# Fitting a helical minibinder to a TIGR02301 family protein

A site that mixes oily and charged side chains poses a double chemical problem. A binder has to cover leucines and aromatic rings closely enough to displace water, yet it pays for every nearby glutamate or arginine that it buries without a polar partner. The target here, a TIGR02301 family protein from an unclassified Methylobacterium, presented such a surface, formed mostly by helices.

Target sequence, possibly a single domain of the protein: MAGPEAGFAQQSRGGSSRPAPKPSEKEKEPPPAPEPPPAPYDRDLLRLSEVIGSLAFLRDLCTAPDAAEWPARMKALMEAEGVTPSRRDRLAGAYNRGYRGYSLTYRVCTPAANEAAARYVAEGERLSHALASRFGG

Starting minibinder, 63 residues long: NKKLKEEAKRYLREAISRRPTSTALRLLRRVESVGDEDEEEVERAARLAIAIAQFLIAAAAMQ

Backbone model:
């Protein structure tokens, strides 16, 4: 009588189901095709999306006159590069990470928030240069 | 697609007018040289150029 309920008590008589029940068998086969390795372009694109998200938050936090333009710039980037649902999700995720990363940290406008925004603009310019260089290929 | 190319050129020229960067100059030359043979490639190139130019315009305004 070895105390088995520790493992089994929660075994879920109710959930044994399986229920949803079948683990989606893979009757479908097409594994995600072996994608080419992530290009440095995609890395830079995701980082630029994140930078724009941070700017959207910081410029709005400080009531800058350009605050609304940063979400609009993200919309323009999404129109240019969001050609598949998966790519759109990755770009939006990066933007949201940049936005939320500061919204949990800064609650009021400070000189540090303005300095961070200036650094993000400089980073975005470097990323834009890198993206433009690969565009000419 | 011709309208997108003209829009891209307009934004790039504005970026250059505010601050002539090698990035904006090179993109303008590239947009001007893109042929119209592949409409999807032309459209994607023009949209990316618009997005980059808009960022560069904002960057110049913050400096």
């Amino acid at each position: 009588m070895a105390g088995p309920e520790a493992g089994f008590a929660q075994q879920s008589r109710g959930g044994s189901s399986r229920p949803a029940p079948k683990p989606s068998e893979k009757e479908k086969e097409p594994p995600p095709a072996p994608e080419p390795p992530p290009a440095p372009y995609d890395r830079d694109l995701l980082r630029l999306s994140e930078v724009i998200g941070s700017l959207a938050f910081l410029r709005d936090l400080c009531t800058a006159p350009d605050a609304a333009e940063w979400p609009a710039r993200m919309k323009a980037l999404m129109e240019a590069e969001g050609v598949t649902p998966s790519r759109r999700d990755r770009l939006a995720g990066a933007y949201n990470r940049g936005y939320r990363g500061y919204s949990l940290t800064y609650r009021v406008c400070t000189p540090a928030a303005n300095e961070a925004a200036a650094r993000y603009v400089a980073e975005g310019e470097r990323l834009s240069h890198a993206l433009a260089s690969r565009f000419g290929g | 697609n011709k309208k997108l190319k003209e829009e891209a050129k307009r934004y790039l020229r504005e970026a250059i007018s505010r601050r002539p960067t090698s990035t904006a100059l090179r993109l303008l030359r590239r947009v001007e040289s893109v042929g119209d043979e592949d409409e999807e490639e032309v459209e994607r190139a023009a949209r990316l150029a618009i997005a980059i130019a808009q960022f560069l315009i904002a960057a110049a305004a913050m400096q």

Nothing was measured at the bench; all structures and effects on binding were predicted by a model. Each mutant was made from the best design so far and compared with it. Replacements always refer to the binder, and the target's residues are labelled as such.

## The third helix and the surface beneath it

The first mutant was R26->L + I52->Q + F55->H. In the binder's second helix, R26 had formed a hydrogen bond with target S133. In the third, I52 had rested on target A132, and F55 had sat among target L48, I52, L55, W70, G124 and E125. The mutant came out far behind in the prediction, and the model could not place it reliably. Putting polar groups where hydrocarbon had been packed was a plausible cause, although no single replacement could be blamed.

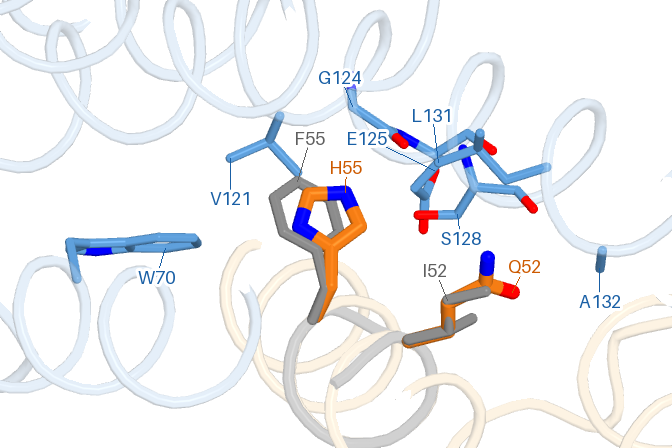
F55->H and I52->Q, overlaid on the earlier pose near target W70, E125 and A132, with old side chains gray, new ones orange and target residues blue. Here and below, any dashes link polar atoms that lie close in one sampled model; the discussion ignores those that don't recur across predictions.

R44->G + L56->V + M62->R changed sites along the third helix. R44 had paired with target E81 while lying near the like charge of target R87, L56 had grazed target E125, and M62 had lain against target R59, A117 and V121. Predicted affinity was much lower, with no dependable bound arrangement. Glycine may have loosened the helix, and the new arginine may have been repelled by target R59.

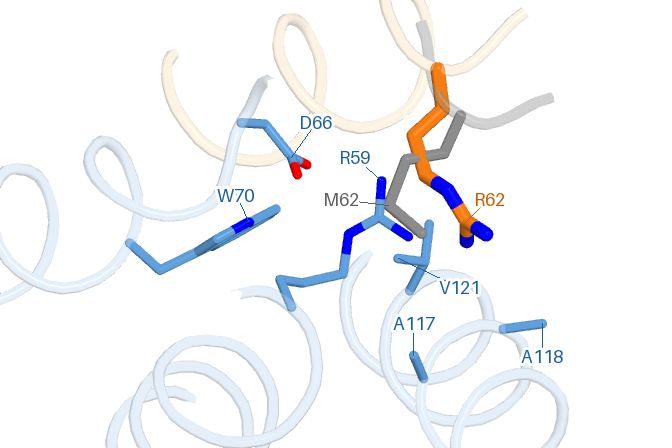
M62->R beside target R59, D66, W70 and V121.

L56->A alone shortened the leucine at the fringe of target E125. This was computed to be unfavorable, and the binder's placement became uncertain. So marginal a contact hardly explained the loss, though alanine may have left the edge of the interface less covered.

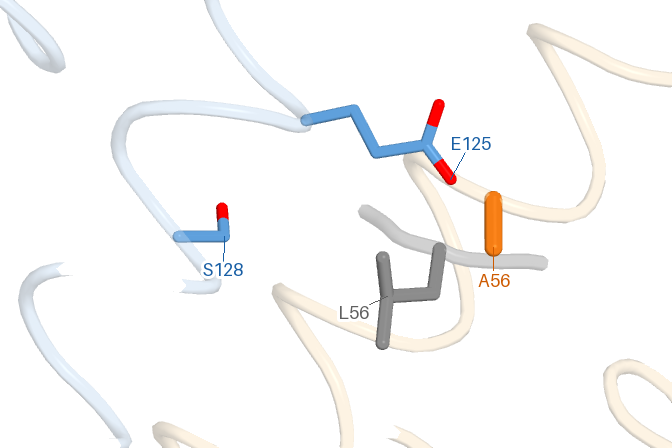
L56->A near target E125 and S128.

R44->N + A45->F + L56->R replaced the arginine between target E81 and R87, an alanine against target F135, and that same leucine near target E125. This mutant came out ahead in the prediction and became the best design so far. R56 formed a salt bridge with target E125, F45 lay against target F135, and N44 had no lasting partner. Elsewhere, binder R18 paired with target E69 and binder R30 bonded to the backbone of target F135, while binder T23 let go of target H129. A long, positive side chain probably suited the glutamate facing position 56, but the credit belonged to the replacements as a group.

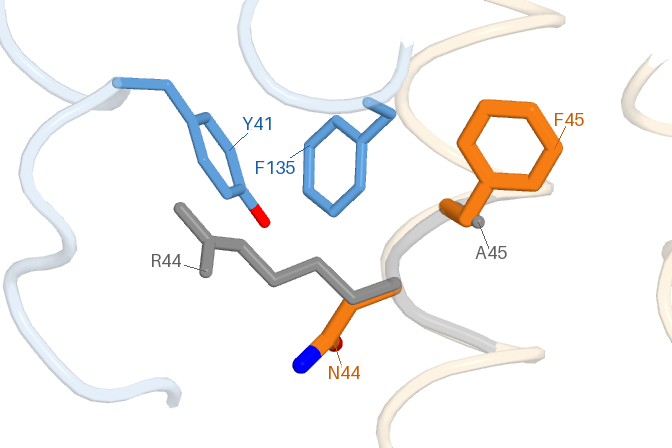
R44->N and A45->F near target Y41 and F135, with the old binder overlaid on the new pose.

R47->Q + F55->Y + I57->N came next. R47 had leaned on target E81 and V83, F55 had filled the space around target L48, W70, V121, G124 and E125, and I57 had touched target R73. By the model, the mutant was far less likely to bind, and no trustworthy complex emerged. Tyrosine adds only a hydroxyl to phenylalanine, but a snug pocket may offer that group neither room nor a partner. Asparagine, a poor helix former, could also have contributed.

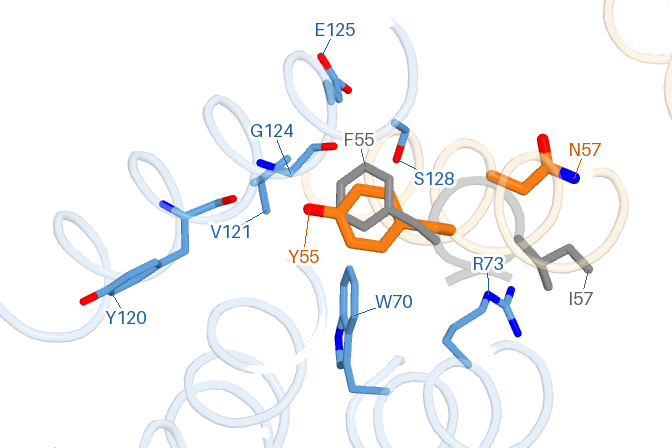
F55->Y and I57->N among target W70, R73, V121 and G124.

## The rim and the outward faces

N44->E put a negative charge where asparagine had made no persistent contact. Predicted affinity was higher, and E44 was carried forward with F45 and R56. The glutamate settled against target Y41. Its extra reach may have helped, and its charge may have suited the neighborhood of target R87, although no salt bridge between them appeared.

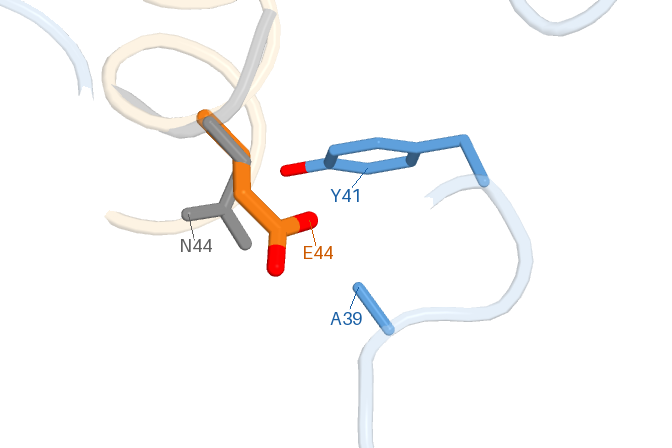
N44->E near target A39 and Y41.

A60->G removed a methyl group late in the third helix that had not engaged the target. It was predicted to be tolerated, with essentially no change, and was not kept. Glycine found no partner either, and extra flexibility so near the chain's end probably cost little.

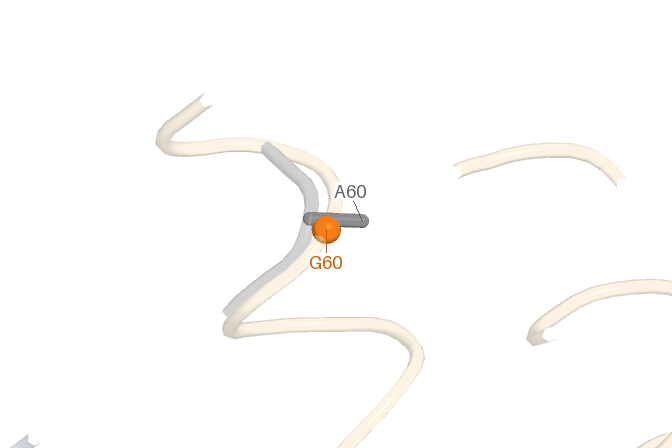
A60->G, with no target residue close enough to draw.

E7->K reversed a charge on the first helix, at a position then free of steady target contacts. The mutant came out about level in the prediction, so E7 stayed. Lysine also remained unengaged, which probably explained the indifference.

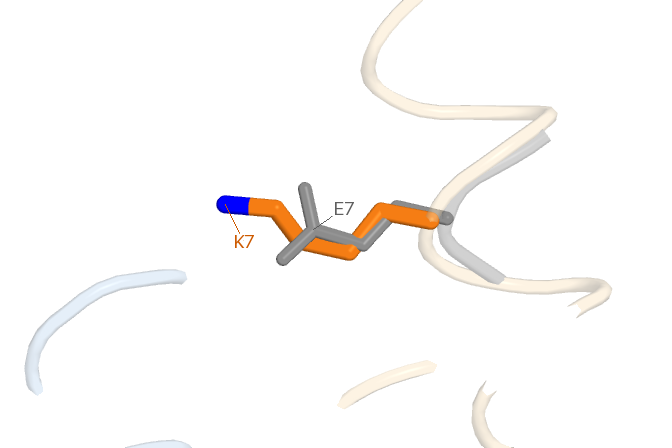
E7->K, with no target residue within drawing range.

R47->N shortened the arginine that lay across target A80, E81 and V83. The replacement was predicted to be damaging. Asparagine touched target R87 instead, and other contacts shifted: binder L48 lost a backbone hydrogen bond with target E81, and binder I52 moved from target A132 to S128. Arginine's long stem apparently supplied packing that a short amide could not.

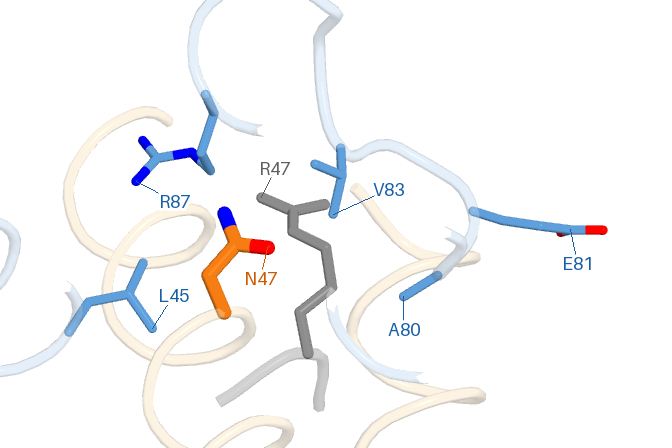
R47->N beside target A80, E81, V83 and R87.

## The face against target W70 and R73

In Q54->K + F55->Y + A61->G, the original glutamine had hydrogen-bonded to target R73 and touched target A76 and L77. F55 had occupied its pocket beside target W70, and A61 had met target D66 and E69. The combination was computed to be strongly unfavorable and gave no credible docking. Lysine could have put like charge against target R73. Tyrosine at 55 again accompanied a large loss, though it was never tested alone.

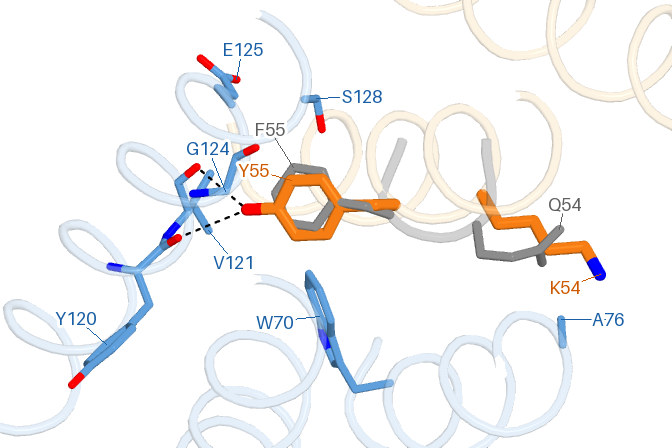
F55->Y and Q54->K near target W70, A76, V121 and E125.

R47->Y + Q54->E + A61->K altered the arginine over target A80, E81 and V83, the glutamine bonded to target R73, and the alanine beside target D66 and E69. Predicted affinity fell steeply, leaving the binding geometry unresolved. On paper, both new charges complemented their target neighbors. The result suggested that charge matching was not enough, perhaps because burying charges was costly or the larger side chains did not fit.

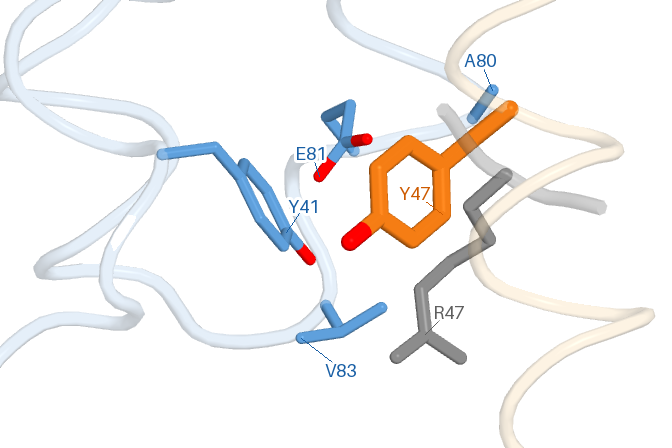
R47->Y, overlaid on the earlier pose near target Y41, A80, E81 and V83.

I50->E + I52->M + A58->S replaced nonpolar residues along the same helix. I50 had touched target A80, I52 had covered target L131 and A132, and A58 had nestled against target E69, W70 and R73. The model made this mutant much less likely to bind and settled on no clear placement. Glutamate and serine may have been costly to strip of water, while methionine may have fitted less firmly than branched isoleucine.

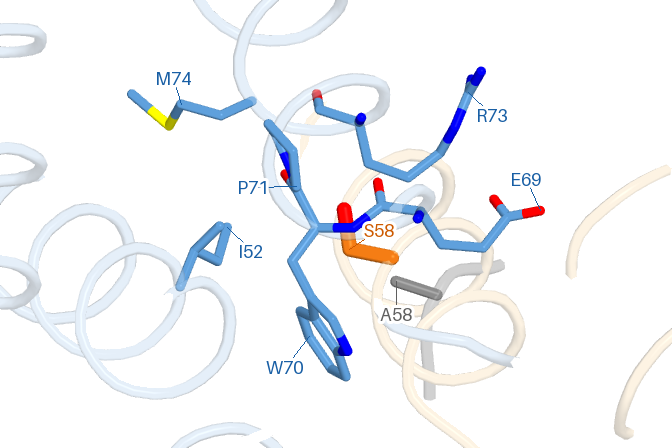
A58->S, overlaid on the earlier pose beside target E69, W70 and R73.

## Around target Y41 and L131

A46->L enlarged a third-helix residue that had no regular contact with the target. It was predicted to be advantageous and joined the best design so far. Leucine did not engage the target either, but binder E7, T23 and L27 gained contacts with target A80, S128 and L131, respectively. Others lapsed, including that of binder F45 with target F135. The benefit was presumably indirect, perhaps through altered packing among the binder's own helices.

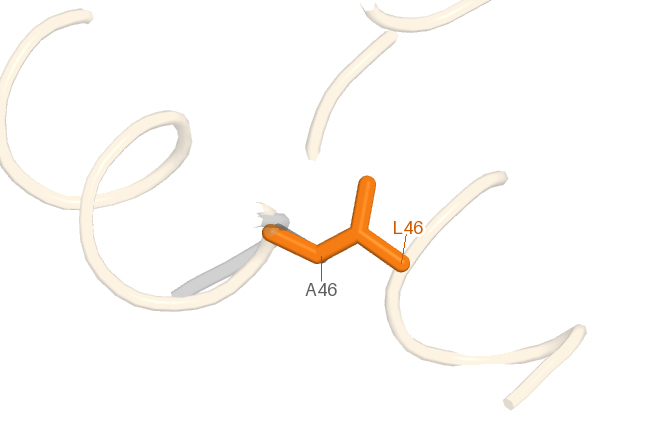
A46->L, with the old binder overlaid on the new pose and no target residue near enough to draw.

R30->Q + E41->F + R56->L exchanged charged residues for neutral ones. R30 had bonded to the backbone of target R134 and lain on target F135, and E41 had touched target Y41. R56 had held a salt bridge to target E125 and a hydrogen bond to target S128. The mutant came out behind in the prediction. Q30 found the backbone of target A132, and F41 met target Y41 and F135, but L56 held on to nothing. Losing the polar bonds of R56 was a likely cost, even though binder R19 took over the pairing with target E125; that effect was not isolated.

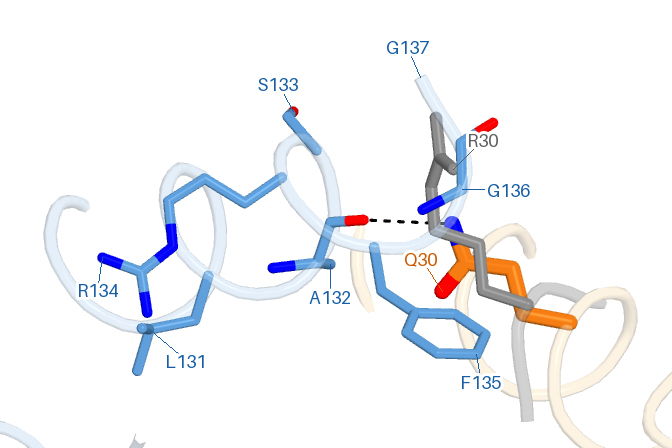
R30->Q beside target A132, R134, F135 and G136.

E44->F put an aromatic ring in place of the glutamate against target Y41. This was computed to be unfavorable. Phenylalanine still touched that tyrosine, but binder E41 no longer did, and new salt bridges from binder E43 and R47 to target R87 and E81 did not make up the difference. Contact with the tyrosine was evidently insufficient, and this edge may have preferred an acidic side chain.

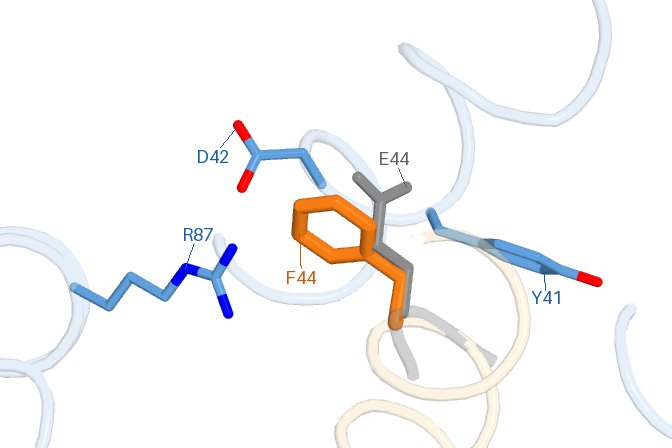
E44->F near target Y41, D42 and R87.

T23->D introduced a charge on the second helix, where threonine had rested on target S128. Predicted affinity was lower. Aspartate formed a hydrogen bond with target H129, but binder E7, L27 and E41 lost their contacts with target A80, L131 and Y41. The new bond seemed to come at the price of packing elsewhere.

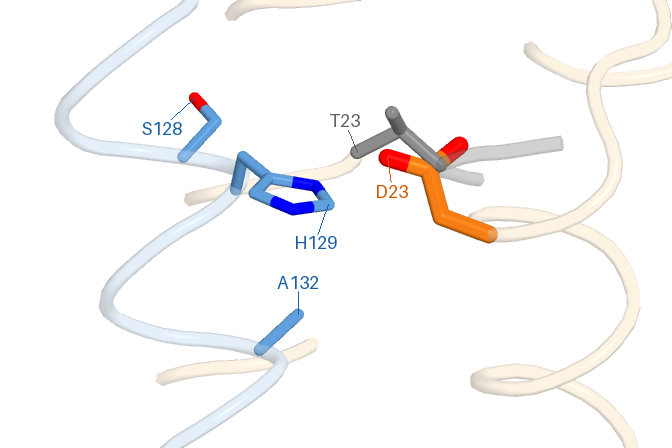
T23->D beside target S128, H129 and A132.

A49->G removed a methyl group that had only brushed target L131. The mutant fell far behind in the prediction. Glycine made no lasting contact, and the packing that binder E7, T23 and L27 had gained with L46 disappeared. Unlike position 60, position 49 lay well inside the third helix, where glycine probably weakened the helix or its seating against its neighbors.

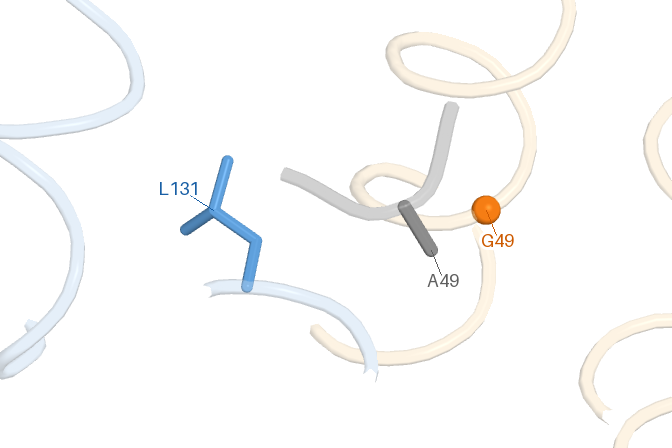
A49->G next to target L131.

## The interface as a whole

The best design overall was the one obtained with A46->L. Relative to the start it carried R44->E + A45->F + A46->L + L56->R, and it came out far ahead in the prediction, with a confidently modelled interface.

Final sequence: NKKLKEEAKRYLREAISRRPTSTALRLLRRVESVGDEDEEEVEEFLRLAIAIAQFRIAAAAMQ

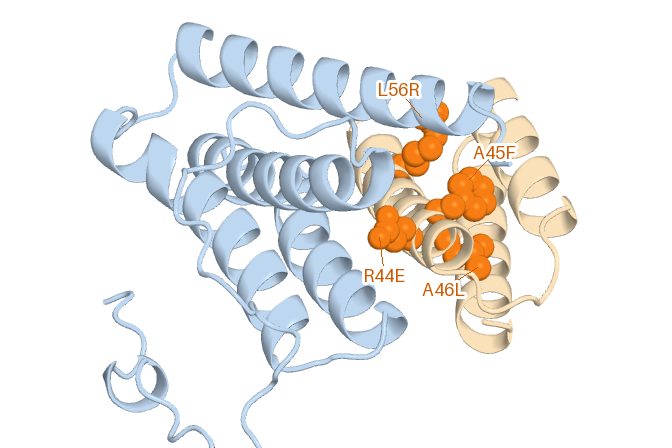
The whole final complex, with the target pale blue, the binder pale orange and side chains that differ from the start as orange spheres.

The predictions favored a firm third helix with a nonpolar face. Binder F55 sat among target L48, W70 and V121, binder F45, L48 and I52 gathered around target L131, and small A58 and longer M62 lay against target W70. Mutants that made positions 52, 55, 58 or 62 more polar all fared much worse in the model, although each carried other replacements too.

Around that face, the predictions favored polar side chains of suitable reach: arginine at 56 for target E125 and S128, glutamine at 54 for target R73, arginine at 47 along target E81, and glutamate at 44 against target Y41. Single replacements supported the choices at 44 and 47, whereas the case for Q54 and R56 rested on combined ones. Leucine at 46 was favored without any steady target contact. The changes to avoid, by the model, were glycine at 49 in the body of the helix, a short amide at 47, phenylalanine at 44 and aspartate at 23, even where they brought new contacts.